The target is a glycoside hydrolase of family 13 from Verrucomicrobiota, possibly just one domain of it, and the binder is an antibody Fv. All the structures and binding effects described here come from a predictive model, not from laboratory measurement.

Target sequence: MTIPTHNSLVAPGARLEAKTTIKPVNFLCVVSKATSVSLVGDFNGWDTQSHPMRRHHDGSWQLAVPLRPGAQLYQFHVDGEPVNDPRAQGLARNCFGDKVSLIFVG

Starting design: VH: DVQLQESGPSLVKPSQTLSLTCSVTGDSDDDSFWSWIRKFPGNRLEYMGFVEGKEYTEYNPSLKSRISITRDTSKNQYYLDLNSVTTEDTATYYCANLARNYWGQGTLVTVSA VL: DIVLTQSPATLSVTPGNSVSLSCRASQSIFSSVHWYQQKSHESPRLLIKYANILLSGIPSRFSGSGSGTDFTLSINSVETEDFGMYFCQQVIQSPLTFGGGTKLEIK

Computed backbone of the complex, before any changes:
Amino acid sequence: MTIPTHNSLVAPGARLEAKTTIKPVNFLCVVSKATSVSLVGDFNGWDTQSHPMRRHHDGSWQLAVPLRPGAQLYQFHVDGEPVNDPRAQGLARNCFGDKVSLIFVG
Amino acid sequence: DVQLQESGPSLVKPSQTLSLTCSVTGDSDDDSFWSWIRKFPGNRLEYMGFVEGKEYTEYNPSLKSRISITRDTSKNQYYLDLNSVTTEDTATYYCANLARNYWGQGTLVTVSA
Amino acid sequence: DIVLTQSPATLSVTPGNSVSLSCRASQSIFSSVHWYQQKSHESPRLLIKYANILLSGIPSRFSGSGSGTDFTLSINSVETEDFGMYFCQQVIQSPLTFGGGTKLEIK
């Protein structure tokens, strides 16, 4: 499924209202045999270091991130490899044109 | 296996429109970013913009009033039109799909009276 | 627009020695920088994505590091085929912008 193609934007007037309504979003990554997983996206400039996910006893990797409402682009980096979330609501292209995972934060 | 090939004139007079074609052979993806990038004498690179699908475009704001990127999906080609050129538009023009790391070989366009 | 400043403009090196090429951003771009090589009469070749992810098929003597505003491309034991231009590119926001390049040449 292909969704509109890049993260381009909140309306200026909605900016003040949207910023006061950030919401915790729970990310879940289930992979076999990983030693590290990090979450990357527009919200952290695709930085592999700032959002390490926590491994839980059931083998899943989880992280809650406060995000603004609207379309949010992201990926997991599993032991250094970029991986789309198979549970993502869709795919979209970032500004470089890579297909990445999409979630709508309501 | 995908190949991109630029074609068009190598010499354009000032005030004219520079028009180039990128021919894409092999597997293509209609929802990909089909881009133009240019390299000036002195090795400065400029991302010019892209077309996606049949008609969605985004352009570098520095070129917005002069640039048009269009695509003919039946021919697997996309095009650059740059209006009102000056000698400062002299550059090597590349068509590219950055996310798939596909680049044409580049074509030098000289703008000269 | 985000300005990327590469230094040095030209770097002369004897094959076998190691080098580091600098790219500095006018504002934080976190890790959103890609690196390209361009040899004479060739199109650019993507080497590294997101500061430190080496693409498949690129020799392991290439590596990238940095975050925020300061980024480095390193070549361990330069080989003769490595000479050419190197460009960084920020990919955090439109319009995408490139650094001015570093020419790597034989000493």

Residues are numbered sequentially along each chain, not by an antibody scheme. Binder residues are marked heavy or light, and all others belong to the target.

The starting design sits over the target's stretch from Arg93 to Asp98. Phe96, in a loop, is surrounded by heavy Phe33 and Leu98 and light His34, Gln89, Val91 and Leu96. Heavy Asp29 and Asp31 form salt bridges with Arg93, and light Lys49 forms one with Asp98. Light CDR-L1 lies along the target loop from Asn44 to Asp47, while light Tyr50 rests against Trp46 and hydrogen-bonds to Asn94. The heavy chain also touches His6.

What happens on changing heavy arginine 100 to aspartate and light histidine 34 to leucine?

The pair is predicted to impair binding severely, and the model cannot place the antibody with confidence. Heavy Arg100 in CDR-H3 has no stable target contact, whereas light His34 in CDR-L1 lies against Phe96. Losing that ring may matter, but so may reversing a charge in CDR-H3. The starting design stays.

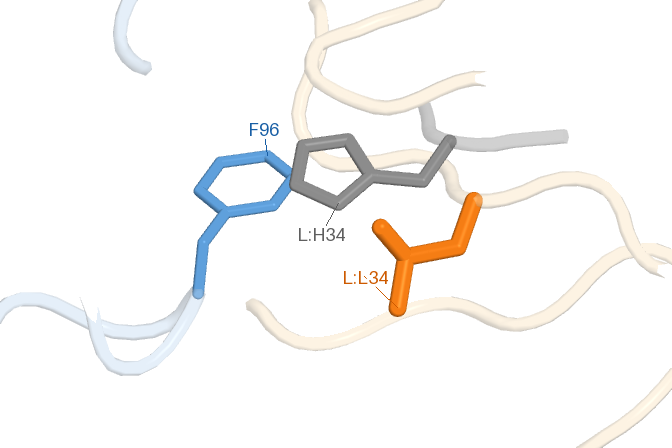
Light histidine 34 to leucine is shown beside Phe96, with the old side chain gray, the new one orange and the target blue. The close-ups each come from a single predicted structure, whose polar contacts are dashed; a bond that most other predictions lack is treated as absent in the text.

What about heavy serine 32 to aspartate with light valine 91 to tryptophan?

This variant is far less likely to bind, by the model, and has no reliable pose. Heavy Ser32 in CDR-H1 only grazes Arg93, while light Val91 in CDR-L3 presses against Phe96. Tryptophan may be too bulky there, though the aspartate could share the blame. Neither edit is kept.

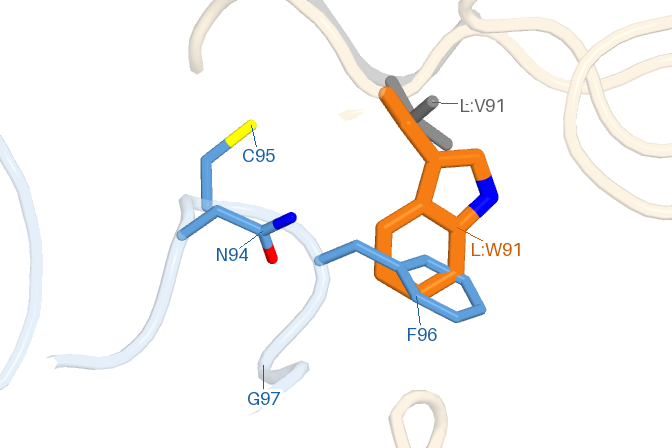
Light valine 91 to tryptophan is overlaid on the earlier pose, near Asn94, Cys95, Phe96 and Gly97.

How does the design respond to light serine 31 to alanine and light serine 32 to alanine?

Together they are predicted to improve binding. In CDR-L1, light Ser31 touches and hydrogen-bonds to Asp47, and light Ser32 bonds to the backbone of Gly45. Light Ala31 keeps the touch without the bond, and light Ala32 bonds to Gly45 backbone to backbone. Small side chains may let the loops meet closely without needing hydroxyls. This becomes the best design so far.

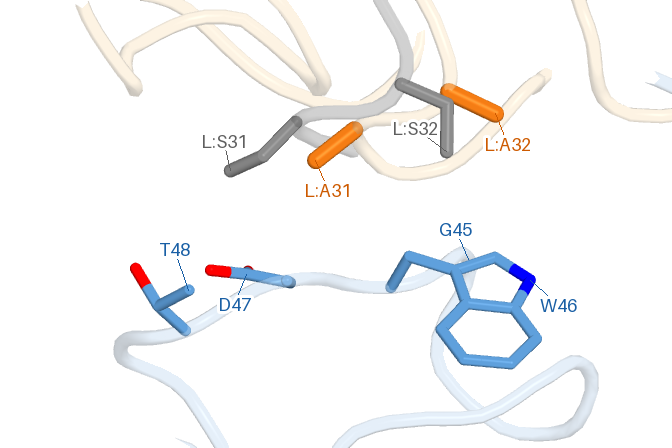
Light serines 31 and 32 to alanine are shown with Gly45, Trp46, Asp47 and Thr48.

What follows from heavy phenylalanine 33 to tyrosine and heavy leucine 98 to isoleucine?

The result is a poorer predicted binder. Heavy Tyr33 in CDR-H1 keeps the packing on Arg93, Phe96 and Gly97 and adds a hydrogen bond to the Asn94 backbone. Heavy Ile98 in CDR-H3 still meets Phe96, while heavy Ala99 shifts from Asp98 to Phe96. These contacts do not explain the decline, and both edits are dropped.

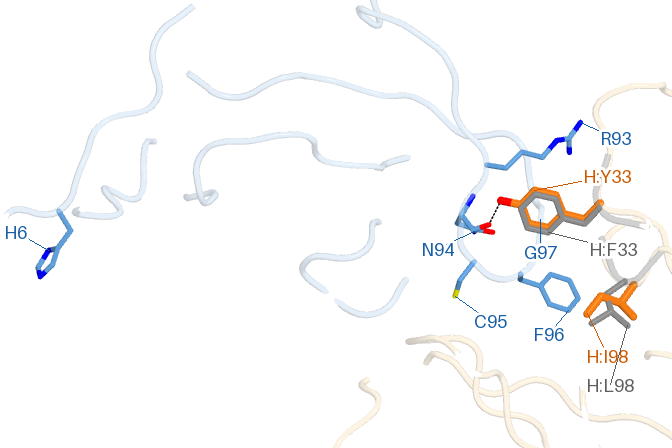
Heavy phenylalanine 33 to tyrosine and leucine 98 to isoleucine appear with His6 and Arg93 through Gly97.

And heavy phenylalanine 33 to arginine, by itself?

This edit is expected to enhance affinity. The arginine gives up the ring's contact with Phe96, still lies along Arg93 and Gly97, and hydrogen-bonds to the backbone of Asn94 and Cys95. Light Tyr50 also gains a bond to Asp98. Arginine's long chain and hydrogen-donating tip probably suit the backbone carbonyls here, despite the nearby positive charge of Arg93. Heavy Arg33 joins the light alanines in the best design so far.

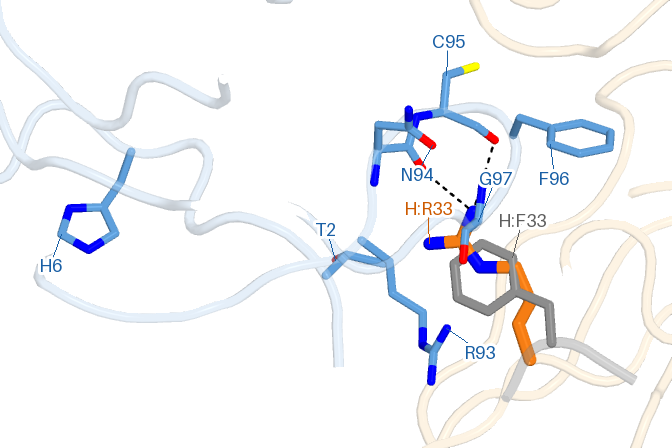
Heavy phenylalanine 33 to arginine is shown with Thr2, His6 and Arg93 through Gly97.

What comes of heavy arginine 33 to leucine with heavy glutamate 52 to tyrosine?

Binding is predicted to weaken sharply. Heavy Leu33 still packs on Arg93 and Gly97, but its hydrocarbon side chain cannot bond to the Asn94 and Cys95 backbone. In CDR-H2, heavy Glu52 only brushes Arg93, and the tyrosine only brushes Arg93 and Leu9. The lost bonds are a plausible cause, though removing a negative charge near Arg93 could contribute. The pair is discarded.

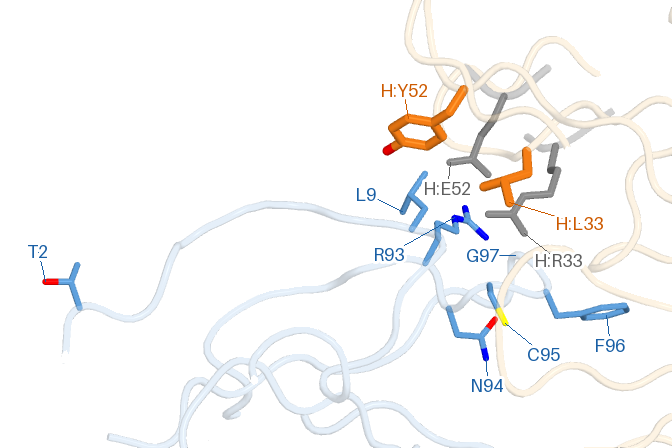
Heavy arginine 33 to leucine and glutamate 52 to tyrosine appear with Thr2, Leu9 and Arg93 through Gly97.

How does heavy arginine 33 to tyrosine fare?

By the model, it makes the antibody less likely to bind. The tyrosine packs on Arg93, Phe96 and Gly97 and bonds to the backbone of Arg93 and Asn94. However, the bond to Cys95 disappears, as does the one from light Tyr50 to Asp98. Where the backbone bonds land seems to matter more than simply having them. Heavy Arg33 stays.

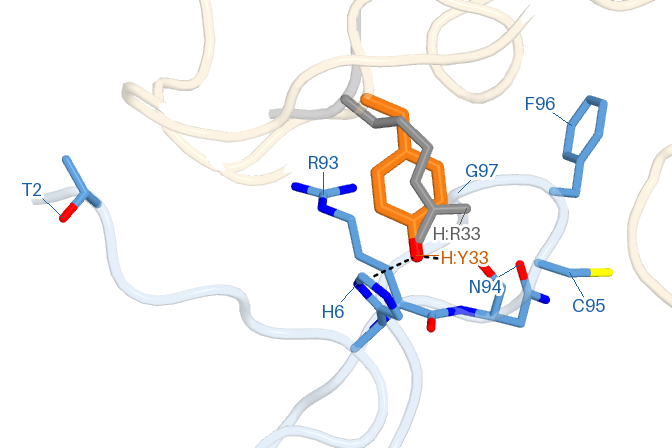
Heavy arginine 33 to tyrosine is shown with Thr2, His6 and Arg93 through Gly97.

What if the step is heavy arginine 33 to leucine with light alanine 31 to serine?

A large reduction in affinity is expected. The leucine again lacks the bonds to Asn94 and Cys95, and light Tyr50 lets go of Asp98. Light Ser31 still touches Asp47 and adds a backbone bond to Gly45, while light Asn52 gains a bond to Thr48. Both variants with heavy Leu33 fall steeply, which points toward that edit, although it is never tested alone. Neither edit is retained.

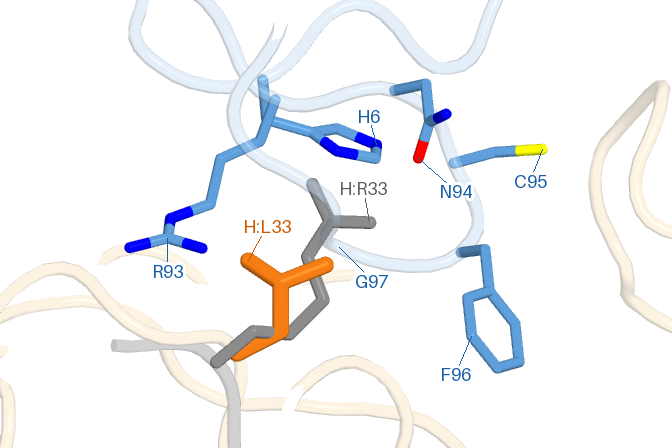
Heavy arginine 33 to leucine is shown with His6 and Arg93 through Gly97, the old binder overlaid on the new pose.

What does heavy aspartate 30 to threonine do?

Predicted binding is essentially unchanged. Neither side chain at this CDR-H1 position makes a lasting target contact, so the negative charge appears dispensable. The best design so far keeps its aspartate.

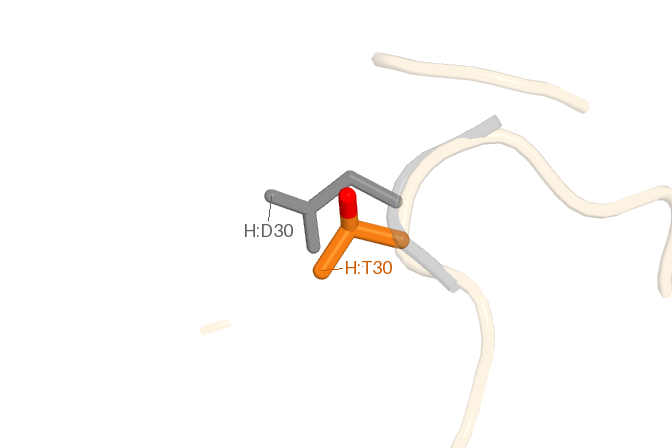
Heavy aspartate 30 to threonine is shown, with no target residue close enough to draw.

What is the effect of light phenylalanine 30 to glycine and light serine 94 to leucine?

They yield a better predicted binder. Light Phe30 rests on Asn44 and Gly45, which the glycine hardly reaches, but light Ala31 and Ala32 now both make backbone bonds with Gly45. In CDR-L3, light Leu94 packs on Cys95, which the serine only skims. Removing the ring may let CDR-L1 settle, and leucine offers a nonpolar partner for the cysteine. Their shares cannot be separated, and both enter the best design so far.

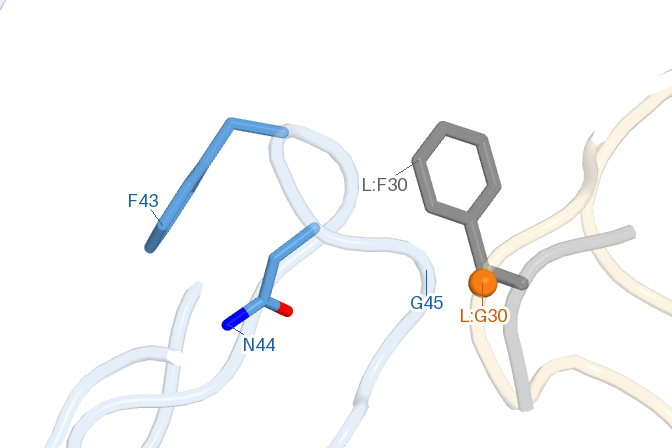
Light phenylalanine 30 to glycine is shown beside Phe43, Asn44 and Gly45.

Where does light valine 91 to proline lead?

It is predicted to impair binding greatly. The proline keeps the contact with Phe96 and adds a backbone bond to it, and heavy Ala99 and light Gln89 gain packing on Asp98 and Phe96 respectively. Light Tyr50, though, loses its bond to Asp98. Proline may constrain CDR-L3 unfavorably, but the contacts alone do not account for so large a fall. The valine remains.

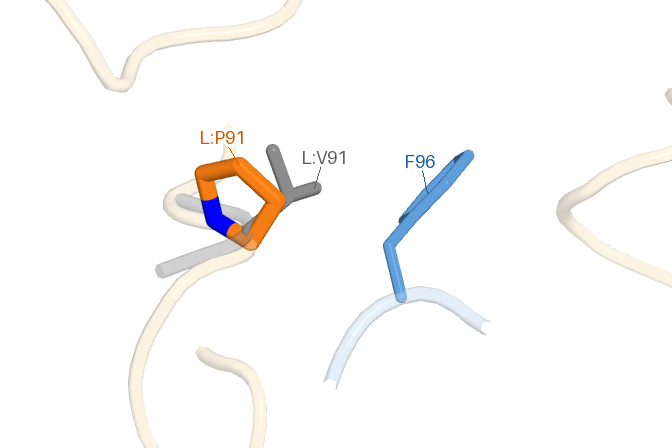
Light valine 91 to proline is shown against Phe96.

How about heavy leucine 98 to tryptophan?

This is expected to reduce affinity. Both side chains pack on Phe96, so the larger ring brings no new partner. Leucine's shape may simply fit this crowded spot better, and it is kept.

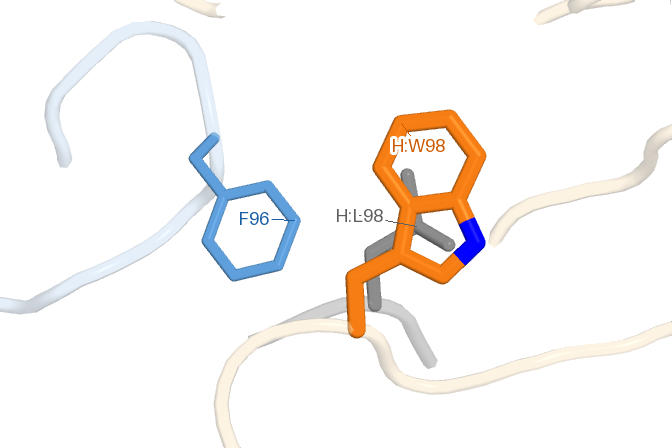
Heavy leucine 98 to tryptophan is shown against Phe96.

What results from heavy leucine 98 to tyrosine together with light histidine 34 to tyrosine?

The model rates binding as much less likely and finds no trustworthy pose. Both original residues touch Phe96, and enlarging them at once may leave too little room for its ring. Either edit could be responsible, and neither is adopted.

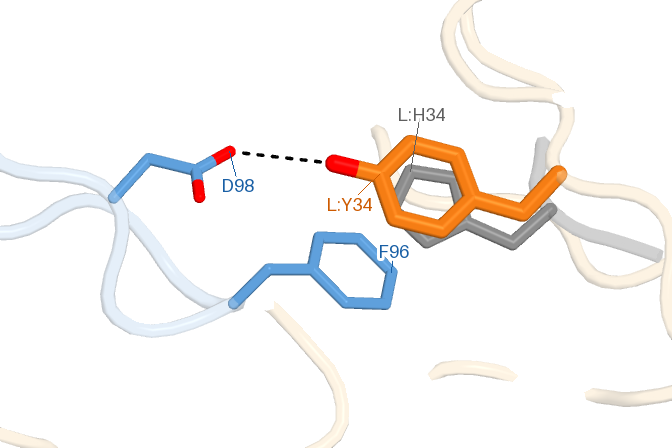
Light histidine 34 to tyrosine is shown with Phe96 and Asp98.

What do heavy glutamate 52 to leucine and heavy leucine 98 to threonine bring?

They make a far poorer predicted binder, with no dependable placement on the target. The step removes a negative charge at the edge of Arg93 and puts a shorter, more polar side chain where leucine meets Phe96. Either could be costly, so both original residues stay.

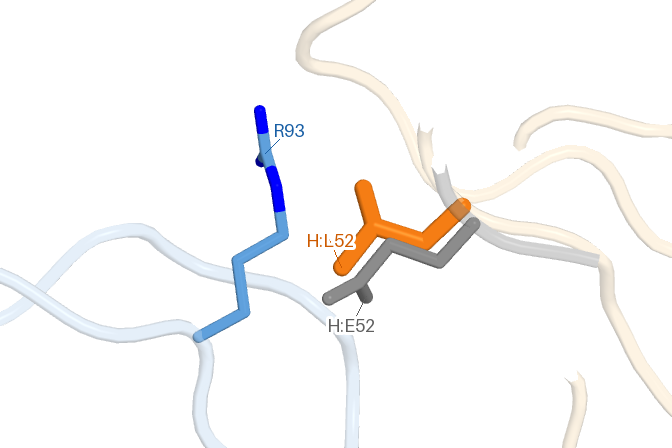
Heavy glutamate 52 to leucine is overlaid on the earlier pose, near Arg93.

What happens with light tyrosine 50 to histidine and light isoleucine 92 to proline?

This pair is predicted to weaken binding substantially. Light His50 in CDR-L2 still rests on Trp46 but loses the tyrosine's bonds to Asn94 and Asp98, probably because it is shorter. Light Ile92 in CDR-L3 skims Asp42, Gly45, Trp46 and Cys95, whereas the proline skims only Cys95. The missing bonds and a stiffer loop may both count. The edits are set aside.

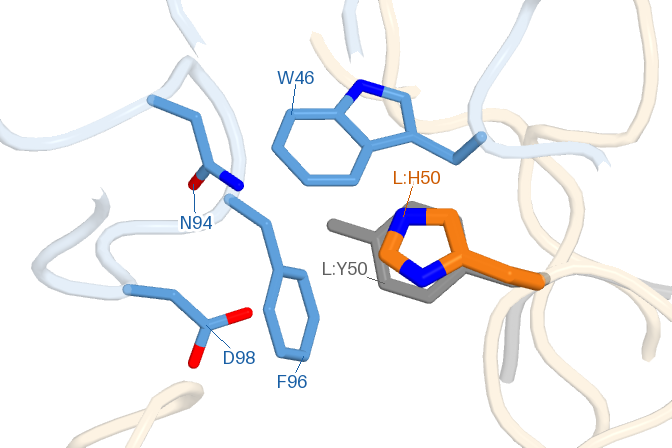
Light tyrosine 50 to histidine is shown with Trp46, Asn94, Phe96 and Asp98.

How does the model judge heavy serine 32 to leucine?

Expected affinity stays about level. Leucine, like serine, only grazes Arg93, so its extra nonpolar surface seems to go unused. The serine is retained.

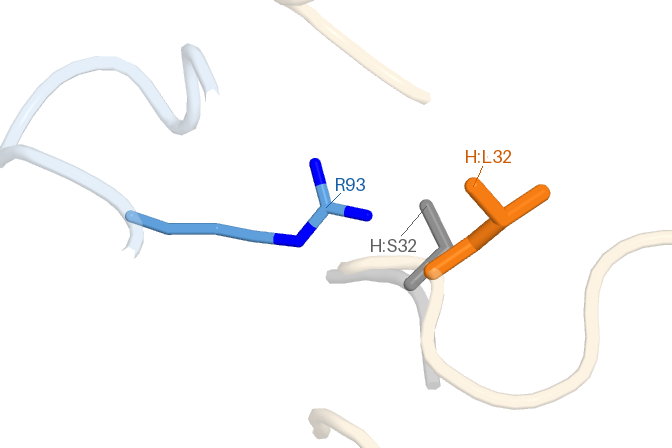
Heavy serine 32 to leucine is shown near Arg93.

What comes of heavy alanine 99 to isoleucine with light tyrosine 50 to phenylalanine?

Binding is predicted to be heavily impaired, and no credible pose emerges. Heavy Ala99 sits against Gly97, where a branched side chain may not fit. Phenylalanine lacks the hydroxyl with which light Tyr50 can bond to Asn94 and Asp98. The effects cannot be disentangled, and neither edit is carried forward.

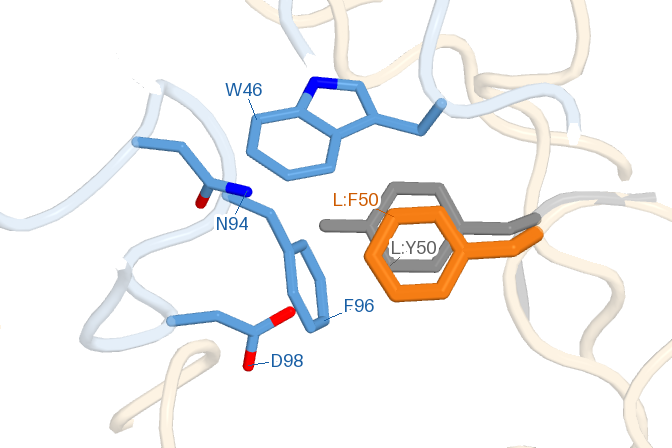
Light tyrosine 50 to phenylalanine is overlaid on the earlier pose, with Trp46, Asn94, Phe96 and Asp98.

The best design overall carries heavy Arg33 and light Gly30, Ala31, Ala32 and Leu94. It is a far better predicted binder than the starting design, and its interface is modelled with confidence.

Final design: VH: DVQLQESGPSLVKPSQTLSLTCSVTGDSDDDSRWSWIRKFPGNRLEYMGFVEGKEYTEYNPSLKSRISITRDTSKNQYYLDLNSVTTEDTATYYCANLARNYWGQGTLVTVSA VL: DIVLTQSPATLSVTPGNSVSLSCRASQSIGAAVHWYQQKSHESPRLLIKYANILLSGIPSRFSGSGSGTDFTLSINSVETEDFGMYFCQQVIQLPLTFGGGTKLEIK

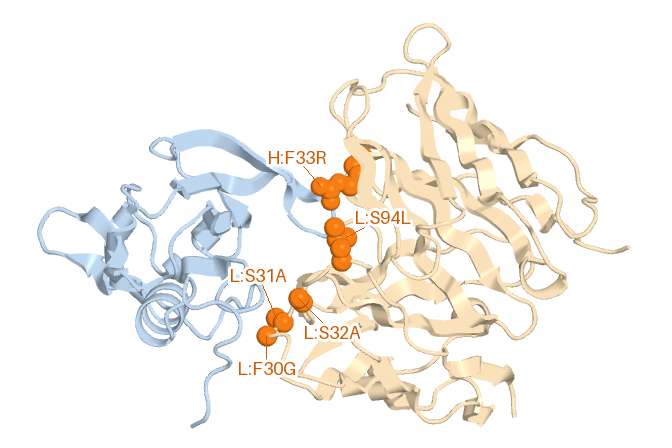
The whole final complex is shown with the target pale blue, the binder pale orange and the side chains that differ from the start as orange spheres.

What, then, does this target want from a binder?

The predictions favor a snug pocket around Phe96, lined by heavy Leu98 and light His34, Lys49, Val91 and Leu96, with light Leu94 and Leu96 covering Cys95. Around it they favor specific polar partners: arginine at heavy 33 for the Asn94 and Cys95 backbone, tyrosine at light 50 to rest on Trp46 and bond to Asn94 and Asp98, and salt bridges from heavy Asp29 to Arg93 and light Lys49 to Asp98. Small residues appear to suit the target's glycines, with light Gly30, Ala31 and Ala32 beside Gly45 and heavy Ala99 against Gly97. Heavy 30 and 32 tolerate threonine and leucine respectively, without predicted gain.

The clearest things to avoid are proline at light 91, tryptophan at heavy 98, and tyrosine in place of heavy Arg33. Leucine at heavy 33, other resizing of the Phe96 pocket and replacement of light Tyr50 also look unfavorable in the model, though that evidence comes only from paired edits.